The target is a DUF6966 domain-containing protein from Gammaproteobacteria.

Target sequence: MELNEAIQSFNKLLSKHGVKGMKLSDVRTASSARTVLSKFGGMGSINDIYICTANGHNIKPEQEAAANAELHELLECIYQHCKDRSK

Starting nanobody binder, numbered sequentially rather than by an antibody scheme: ELQLVESGGGLVQAGGSLTVSCAASGDTVFIRGMGWSRQAPGKERELVAEIFSFDRIKYADTVKGRFTISRDNAKNTLYLQMNSLKPEDTAMYYCAALVYTNGDYHLHWGQGTQVTVSG

Modelled complex:
Amino acid sequence: MELNEAIQSFNKLLSKHGVKGMKLSDVRTASSARTVLSKFGGMGSINDIYICTANGHNIKPEQEAAANAELHELLECIYQHCKDRSK
Amino acid sequence: ELQLVESGGGLVQAGGSLTVSCAASGDTVFIRGMGWSRQAPGKERELVAEIFSFDRIKYADTVKGRFTISRDNAKNTLYLQMNSLKPEDTAMYYCAALVYTNGDYHLHWGQGTQVTVSG
């Protein structure tokens, strides 16, 4: 999956489930890749998002496993591509 | 490269309180959830508490109302506050992190910290 396709899929997934305050812009330069990487700060950062009803998201409990598997795959893709493009 | 280091275990009297800590370092960007498990001698390891993000928290029935899981995100540290301790809470307490890398989930464990409740 291309980096900007993964970013768009990430934004769409979060919007679909009502996860607010977290949106990524397309990456076109090493500088924009570093900006995205800076959001991966460990606990409390973009990498720590979990989509579930307990966190106030628009999702049913039986859908949580699939949604979070998609989220976690997208996060790994975005992180690795941005790491590769940040010089 | 992910390291989990537990601390804060010790000997405490029944009815007492204790906080154990788990410091995460290294590849923390791959952590997707964390929790505490415990293992008493001759018993299987059992889940005590888990936390996903801020508000997705679950407790074992045996500790509800007595134990509180929490996080300090700035320190990448997970806590378990244990109140009203009983001798049956005696166990090795393990920190665990659910990690997503290489397209799959992996469970990563710390080395454990001993909690002993006497009386």
């Amino acid at each position: 999956m291309e980096l900007n396709e993964a970013i768009q899929s990430f934004n769409k997934l979060l919007s679909k489930h009502g996860v607010k305050g977290m949106k990524l812009s397309d990456v076109r330069t090493a500088s924009s890749a570093r900006t995205v990487l800076s959001k991966f700060g460990g606990m409390g950062s973009i990498n720590d998002i979990y989509i579930c009803t307990a966190n106030g998201h628009n999702i049913k409990p039986e859908q949580e496993a699939a949604a979070n598997a998609e989220l976690h795959e997208l996060l790994e893709c975005i992180y690795q591509h941005c790491k590769d493009r940040s010089k | 490269e992910l390291q989990l280091v537990e601390s804060g275990g010790g000997l405490v009297q029944a009815g007492g309180s204790l906080t154990v800590s788990c410091a995460a370092s290294g590849d923390t960007v791959f952590i997707r959830g964390m929790g505490w498990s415990r293992q008493a001698p001759g018993k299987e390891r059992e889940l005590v508490a888990e936390i996903f993000s801020f508000d997705r928290i679950k407790y074992a029935d045996t500790v509800k109302g007595r134990f509180t899981i929490s996080r300090d995100n700035a320190k990448n540290t997970l806590y378990l506050q244990m109140n009203s301790l009983k001798p049956e809470d005696t166990a090795m307490y393990y920190c665990a992190a659910l990690v997503y890398t290489n397209g799959d989930y992996h469970l990563h464990w710390g080395q454990g910290t001993q909690v002993t409740v006497s009386g």

All structures and changes in binding described here come from computation, not measurement.

If the starting design acquires F52->K, replacing a CDR2 ring that rests against target Y50, which way does binding move? Downward, by prediction. The lysine still reaches target Y50, but binder D55 loses its backbone hydrogen bond to target N55, and binder Y100 loses touch with target E76. A flexible, charged chain probably braces against the tyrosine less well than a ring does. The starting design remains the incumbent, the best so far.

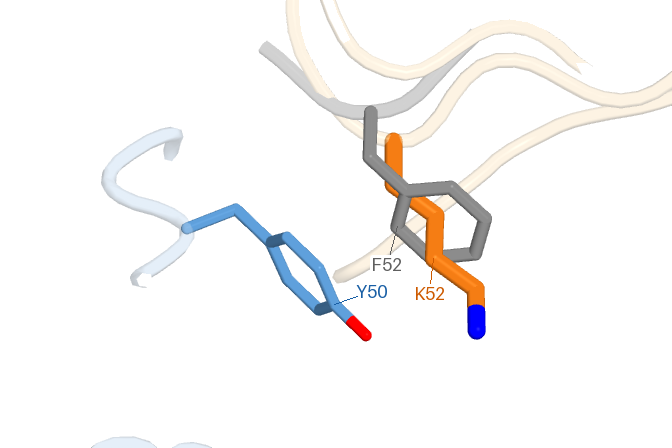
F52->K beside target Y50, with the old side chain gray, the new one orange and target residues blue. Here and below, any dashes link polar atoms that lie close in one sampled model; the discussion ignores those that don't recur across predictions.

What verdict would you give R32->I, Y100->F, T101->R and L107->Y together? In CDR1, R32 hydrogen-bonds to the backbone of target N47 and touches target H72. In CDR3, Y100 lies against target H72, E73 and E76, T101 grazes that glutamate, and L107 has no steady contact. Unfavourable; predicted binding goes down. Binder R101 gains a salt bridge to target E76, but I32 loses the hydrogen bond and F100 the glutamate contact. These losses may outweigh the gain, though this step isolates no substitution.

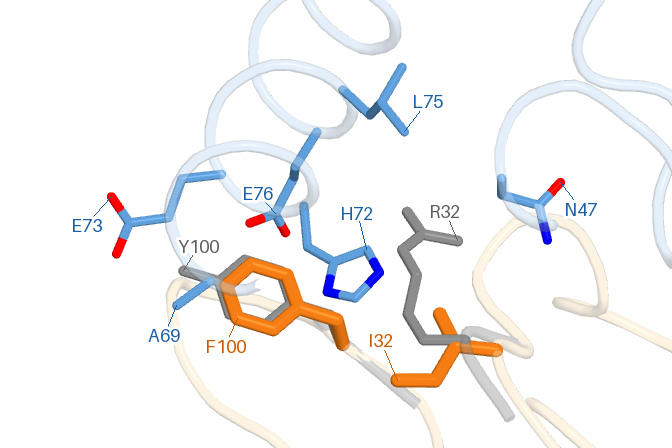
Y100->F and R32->I near target N47, H72, E73 and E76.

Suppose R32->I comes alone, removing the arginine that meets target N47 and H72. Is that an upgrade? No, a large predicted downgrade. The variant has no reliably modelled position on the target, so its contacts are unknown. Short, branched isoleucine plausibly lacks the reach and polar tip that suit this site.

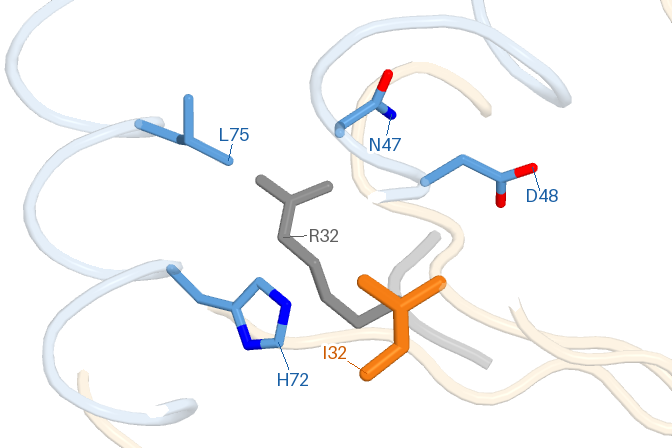
R32->I with target N47, D48, H72 and L75.

Where does binding go if the incumbent takes only Y100->F, at the CDR3 tyrosine lying along target H72, E73 and E76? It is predicted to fall, and no dependable arrangement of the complex emerges. Phenylalanine lacks only the hydroxyl, which suggests that this group helps seat the ring on an acidic stretch of helix.

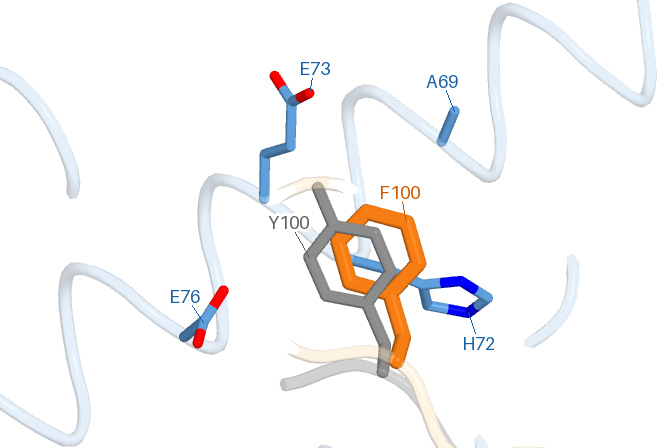
Y100->F with target A69, H72, E73 and E76.

How would you judge D55->A, at a CDR2 residue whose backbone hydrogen-bonds to target N55? Very favourably; predicted binding rises sharply. The alanine keeps that bond and nestles against target A54 and N55, while binder F54 also gains contact with target N55. A small, uncharged side chain probably sits closer to this loop than aspartate, which is costly to strip of water. This variant becomes the incumbent.

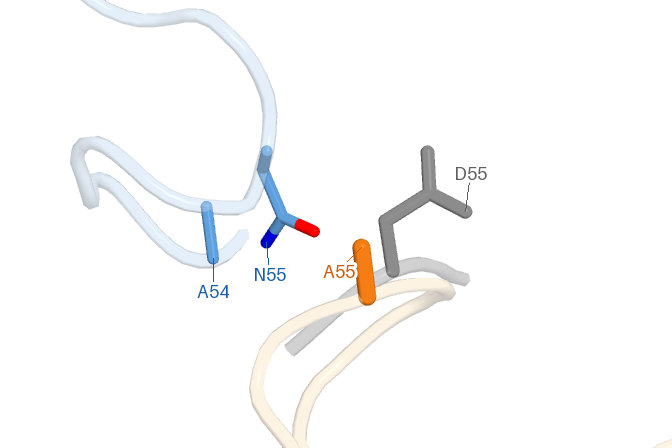
D55->A beside target A54 and N55.

Would swapping in T28->I, R32->I, F52->G and A55->D be an upgrade? Binder T28, in CDR1, hydrogen-bonds to the backbone of target G41; R32 meets target N47 and H72; F52 rests on target Y50; and A55 sits against target A54 and N55. No, a steep predicted downgrade, with no trustworthy placement to inspect. Earlier steps make isoleucine at 32 and aspartate at 55 suspects, but the four effects cannot be separated.

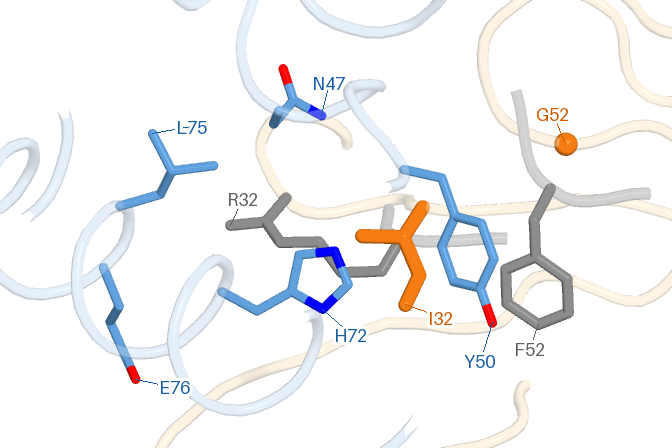
R32->I and F52->G near target N47, Y50 and H72.

Imagine the incumbent acquiring V29->F, F54->S, A55->S and Y100->R. Binder V29, in CDR1, touches target F40, G41 and Y79; F54 and A55 both meet target N55; and Y100 spans target H72, E73 and E76. Which direction does binding take? Far downward, as modelled. Binder R100 forms a salt bridge with target E76 but leaves target E73, and S54 hardly reaches the target. Binder R32 and M34 also lose their links to target N47 and M43, respectively. Poorer fit across several patches is a likely explanation.

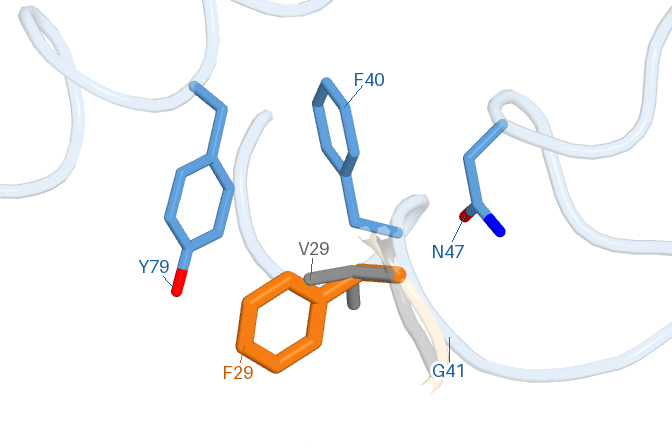
V29->F with target F40, G41, N47 and Y79.

What is your verdict on T28->L, which replaces the CDR1 threonine hydrogen-bonded to the backbone of target G41? Favourable; computed binding goes up. Leucine gives up the bond and lies against target G42 instead. Glycines leave the target's backbone exposed, and covering it with a nonpolar side chain may be worth more than a bond that water can also supply. L28 joins A55 in the incumbent.

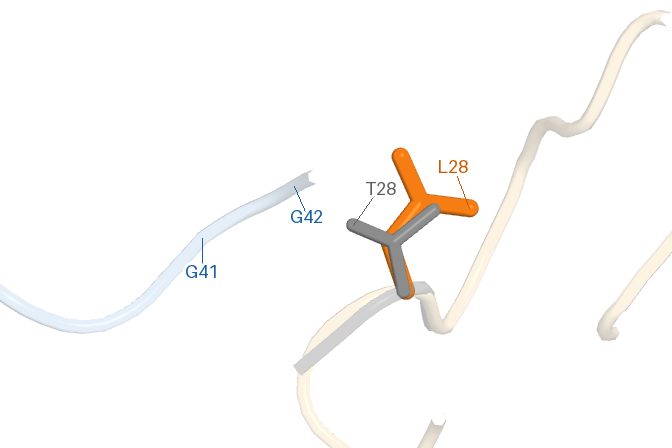
T28->L beside target G41 and G42.

Suppose F30->W enlarges the CDR1 ring that leans on target Y79. Does that improve binding? No, the prediction is more of a wash. Tryptophan touches target E76 and Q80 as well as Y79, but the wider contact brings no clear benefit, for reasons the contacts do not reveal. The incumbent keeps F30.

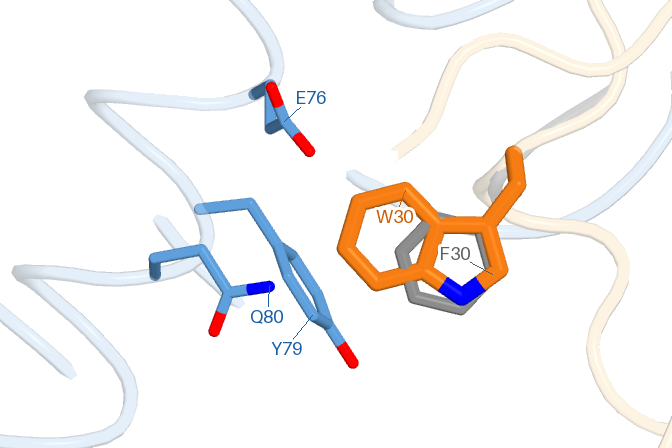
F30->W with target E76, Y79 and Q80.

If Y100->L replaces the CDR3 ring that covers target H72, E73 and E76, where does binding head? Sharply downward, by prediction. Of those partners, leucine keeps only H72. Together with the phenylalanine result, this suggests that both the flat ring and its hydroxyl matter, and that hydrophobic bulk alone is not enough.

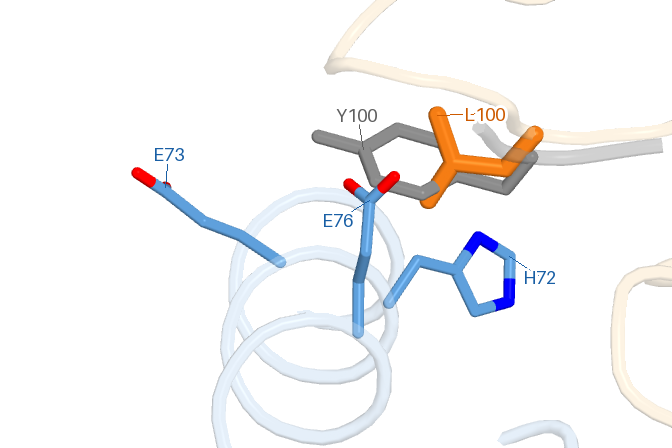
Y100->L with target H72, E73 and E76.

How would you rate S53->R, Y100->H, G103->A and Y105->S together? In CDR2, S53 brushes target D48, Y50 and N55. In CDR3, Y100 covers target H72, E73 and E76, the G103 backbone bonds to target E76, and Y105 touches and hydrogen-bonds to target H72. Very unfavourably; predicted binding drops steeply, and the binder cannot be placed with confidence. Arginine may crowd its site while removing the tyrosines uncovers the target helix, but neither idea is tested separately here.

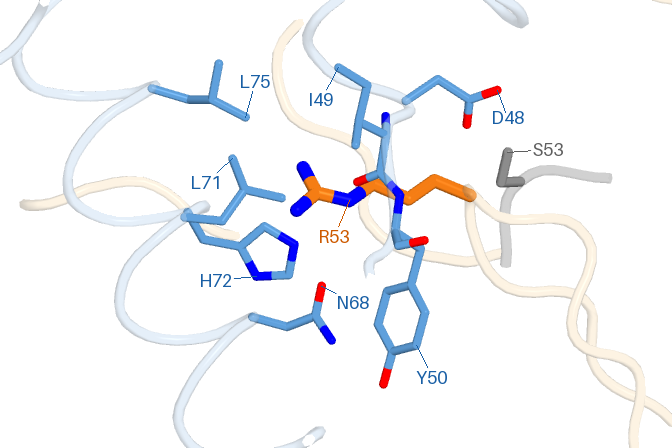
S53->R, with the variant laid onto the incumbent's pose, near target D48, Y50, N68 and H72.

Is it an upgrade to introduce V29->Q, R32->N, Y100->H and G103->K? Binder V29 touches target F40, G41 and Y79; R32 meets target N47 and H72; Y100 covers target H72, E73 and E76; and G103 bonds through its backbone to that glutamate. No, a predicted downgrade. N32 and K103 preserve the old contacts, and new hydrogen bonds appear, including one from H100 to target E76. However, Q29 loses target G41 and L28 loses target G42, so the added polar contacts may not repay looser packing on the glycine loop.

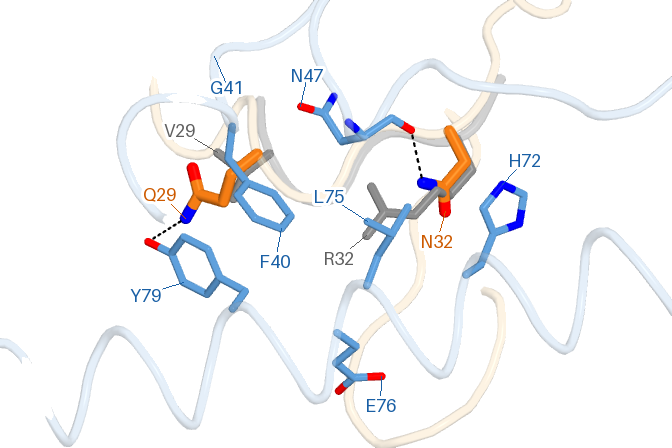
V29->Q and R32->N near target F40, G41, N47, H72 and Y79.

Which way does binding shift with N102->H, at a CDR3 residue whose backbone hydrogen-bonds to target E76? Probably nowhere; the prediction stays about flat. Histidine makes the same bond, and since it comes from the main chain, the side chain likely matters little. The incumbent is unchanged.

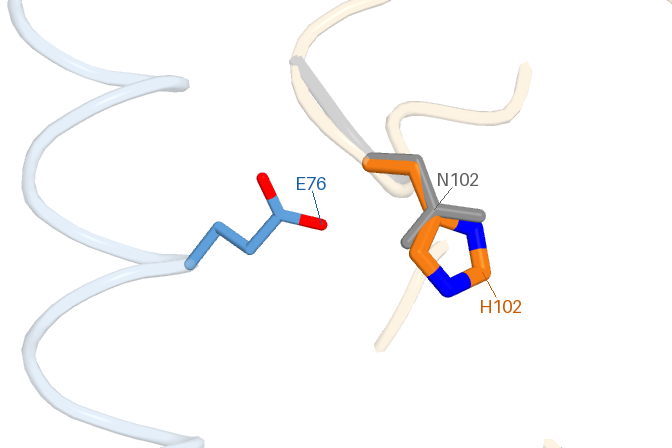
N102->H beside target E76.

What verdict fits V29->A, I31->V, S53->G and N102->G? Binder V29 touches target F40, G41 and Y79; I31, also in CDR1, grazes target N47; S53 brushes target D48, Y50 and N55; and the N102 backbone bonds to target E76. Favourable; predicted binding rises. The backbones of binder L28 and V31 now hydrogen-bond to target N47, and L28 takes over the contact with target G41 from position 29. Binder R32 loses its bond to target N47 but gains contact with target L75. Smaller side chains may let CDR1 settle closer, though the credit belongs to the group. All four enter the incumbent.

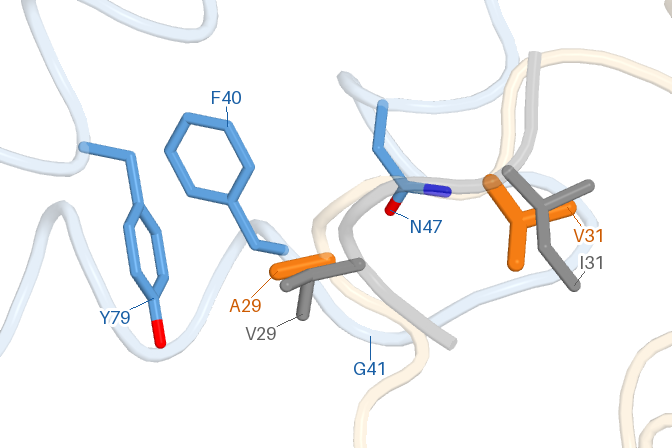
V29->A and I31->V with target F40, G41, N47 and Y79.

Suppose A29->V, V31->I, G53->S and A55->D go in together. Binder A29 touches target F40 and Y79, G53 skims target D48, Y50 and N55, and the V31 and A55 backbones bond to target N47 and N55, respectively. Is this an upgrade? No, a large predicted downgrade. Binder positions 28 and 31 lose their backbone bonds to target N47, although R32 regains its own bond there. Given the earlier single substitution at 55, aspartate probably contributes, and the bulkier CDR1 residues may add to the cost.

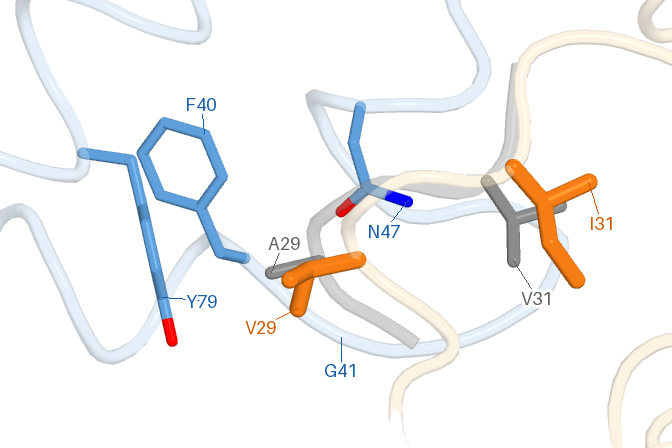
A29->V and V31->I with target F40, G41, N47 and Y79.

If the incumbent acquires G102->Y, where the CDR3 backbone bonds to target E76, how does binding move? It is expected to stay about level. Tyrosine retains the bond and adds no contact, again suggesting that this position works through its main chain. The incumbent keeps glycine.

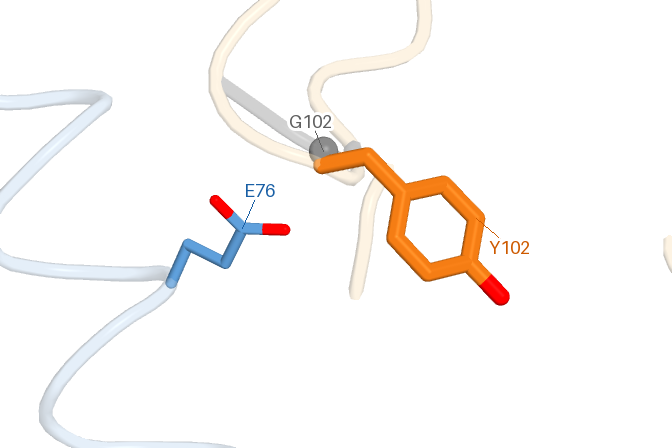
G102->Y beside target E76.

How would you judge R32->L, now that this CDR1 arginine lies against target H72 and L75? Unfavourably; modelled binding goes down. Leucine keeps only the histidine contact. Binder F30 gains target E76, but L28 loses target G41, A29 loses target F40, and R56 loses a salt bridge to target E64. As with isoleucine, a shorter nonpolar chain seems to disturb how the whole binder sits.

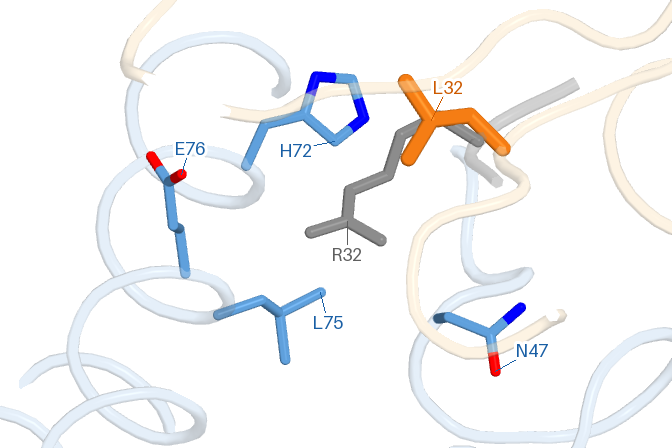
R32->L with target N47, H72, L75 and E76.

The best design overall carries T28->L, V29->A, I31->V, S53->G, D55->A and N102->G. Its interface is modelled with confidence, and its predicted binding is far better than that of the starting design.

Final sequence: ELQLVESGGGLVQAGGSLTVSCAASGDLAFVRGMGWSRQAPGKERELVAEIFGFARIKYADTVKGRFTISRDNAKNTLYLQMNSLKPEDTAMYYCAALVYTGGDYHLHWGQGTQVTVSG

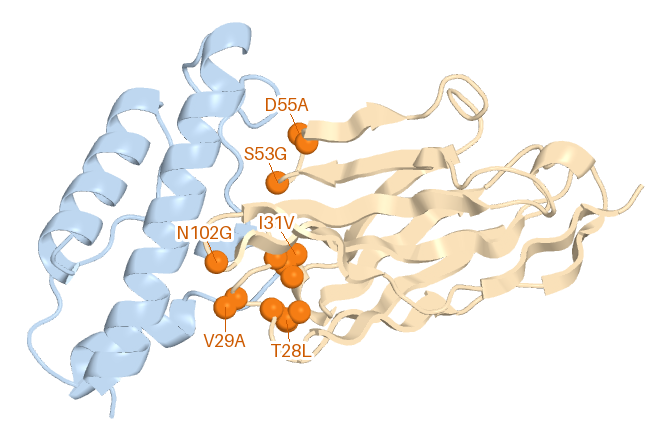
The whole final complex, with the target pale blue, the binder pale orange and side chains that differ from the start as orange spheres.

Against this target, the predictions favour tyrosine at binder position 100 and arginine at 32, both lying on the helix around target H72. Elsewhere in CDR1 they favour leucine at 28 over target G41 and G42, and accept either phenylalanine or tryptophan at 30. Smaller residues at 29, 31 and 53 are supported only as part of a group. In CDR2 they favour small, uncharged alanine at 55 and phenylalanine at 52, against target Y50.

Binder positions 102 and 103 hold target E76 through their backbones, and 102 tolerates varied side chains. Binder F54, R56 and Y105 also contribute contacts, as do M34 and framework R71, N73 and N76 around target M43, though none is tested alone. The predictions argue against aspartate at 55, lysine at 52, isoleucine or leucine at 32, and loss of the ring or hydroxyl at 100. They also caution against trading close packing for an extra salt bridge or hydrogen bond.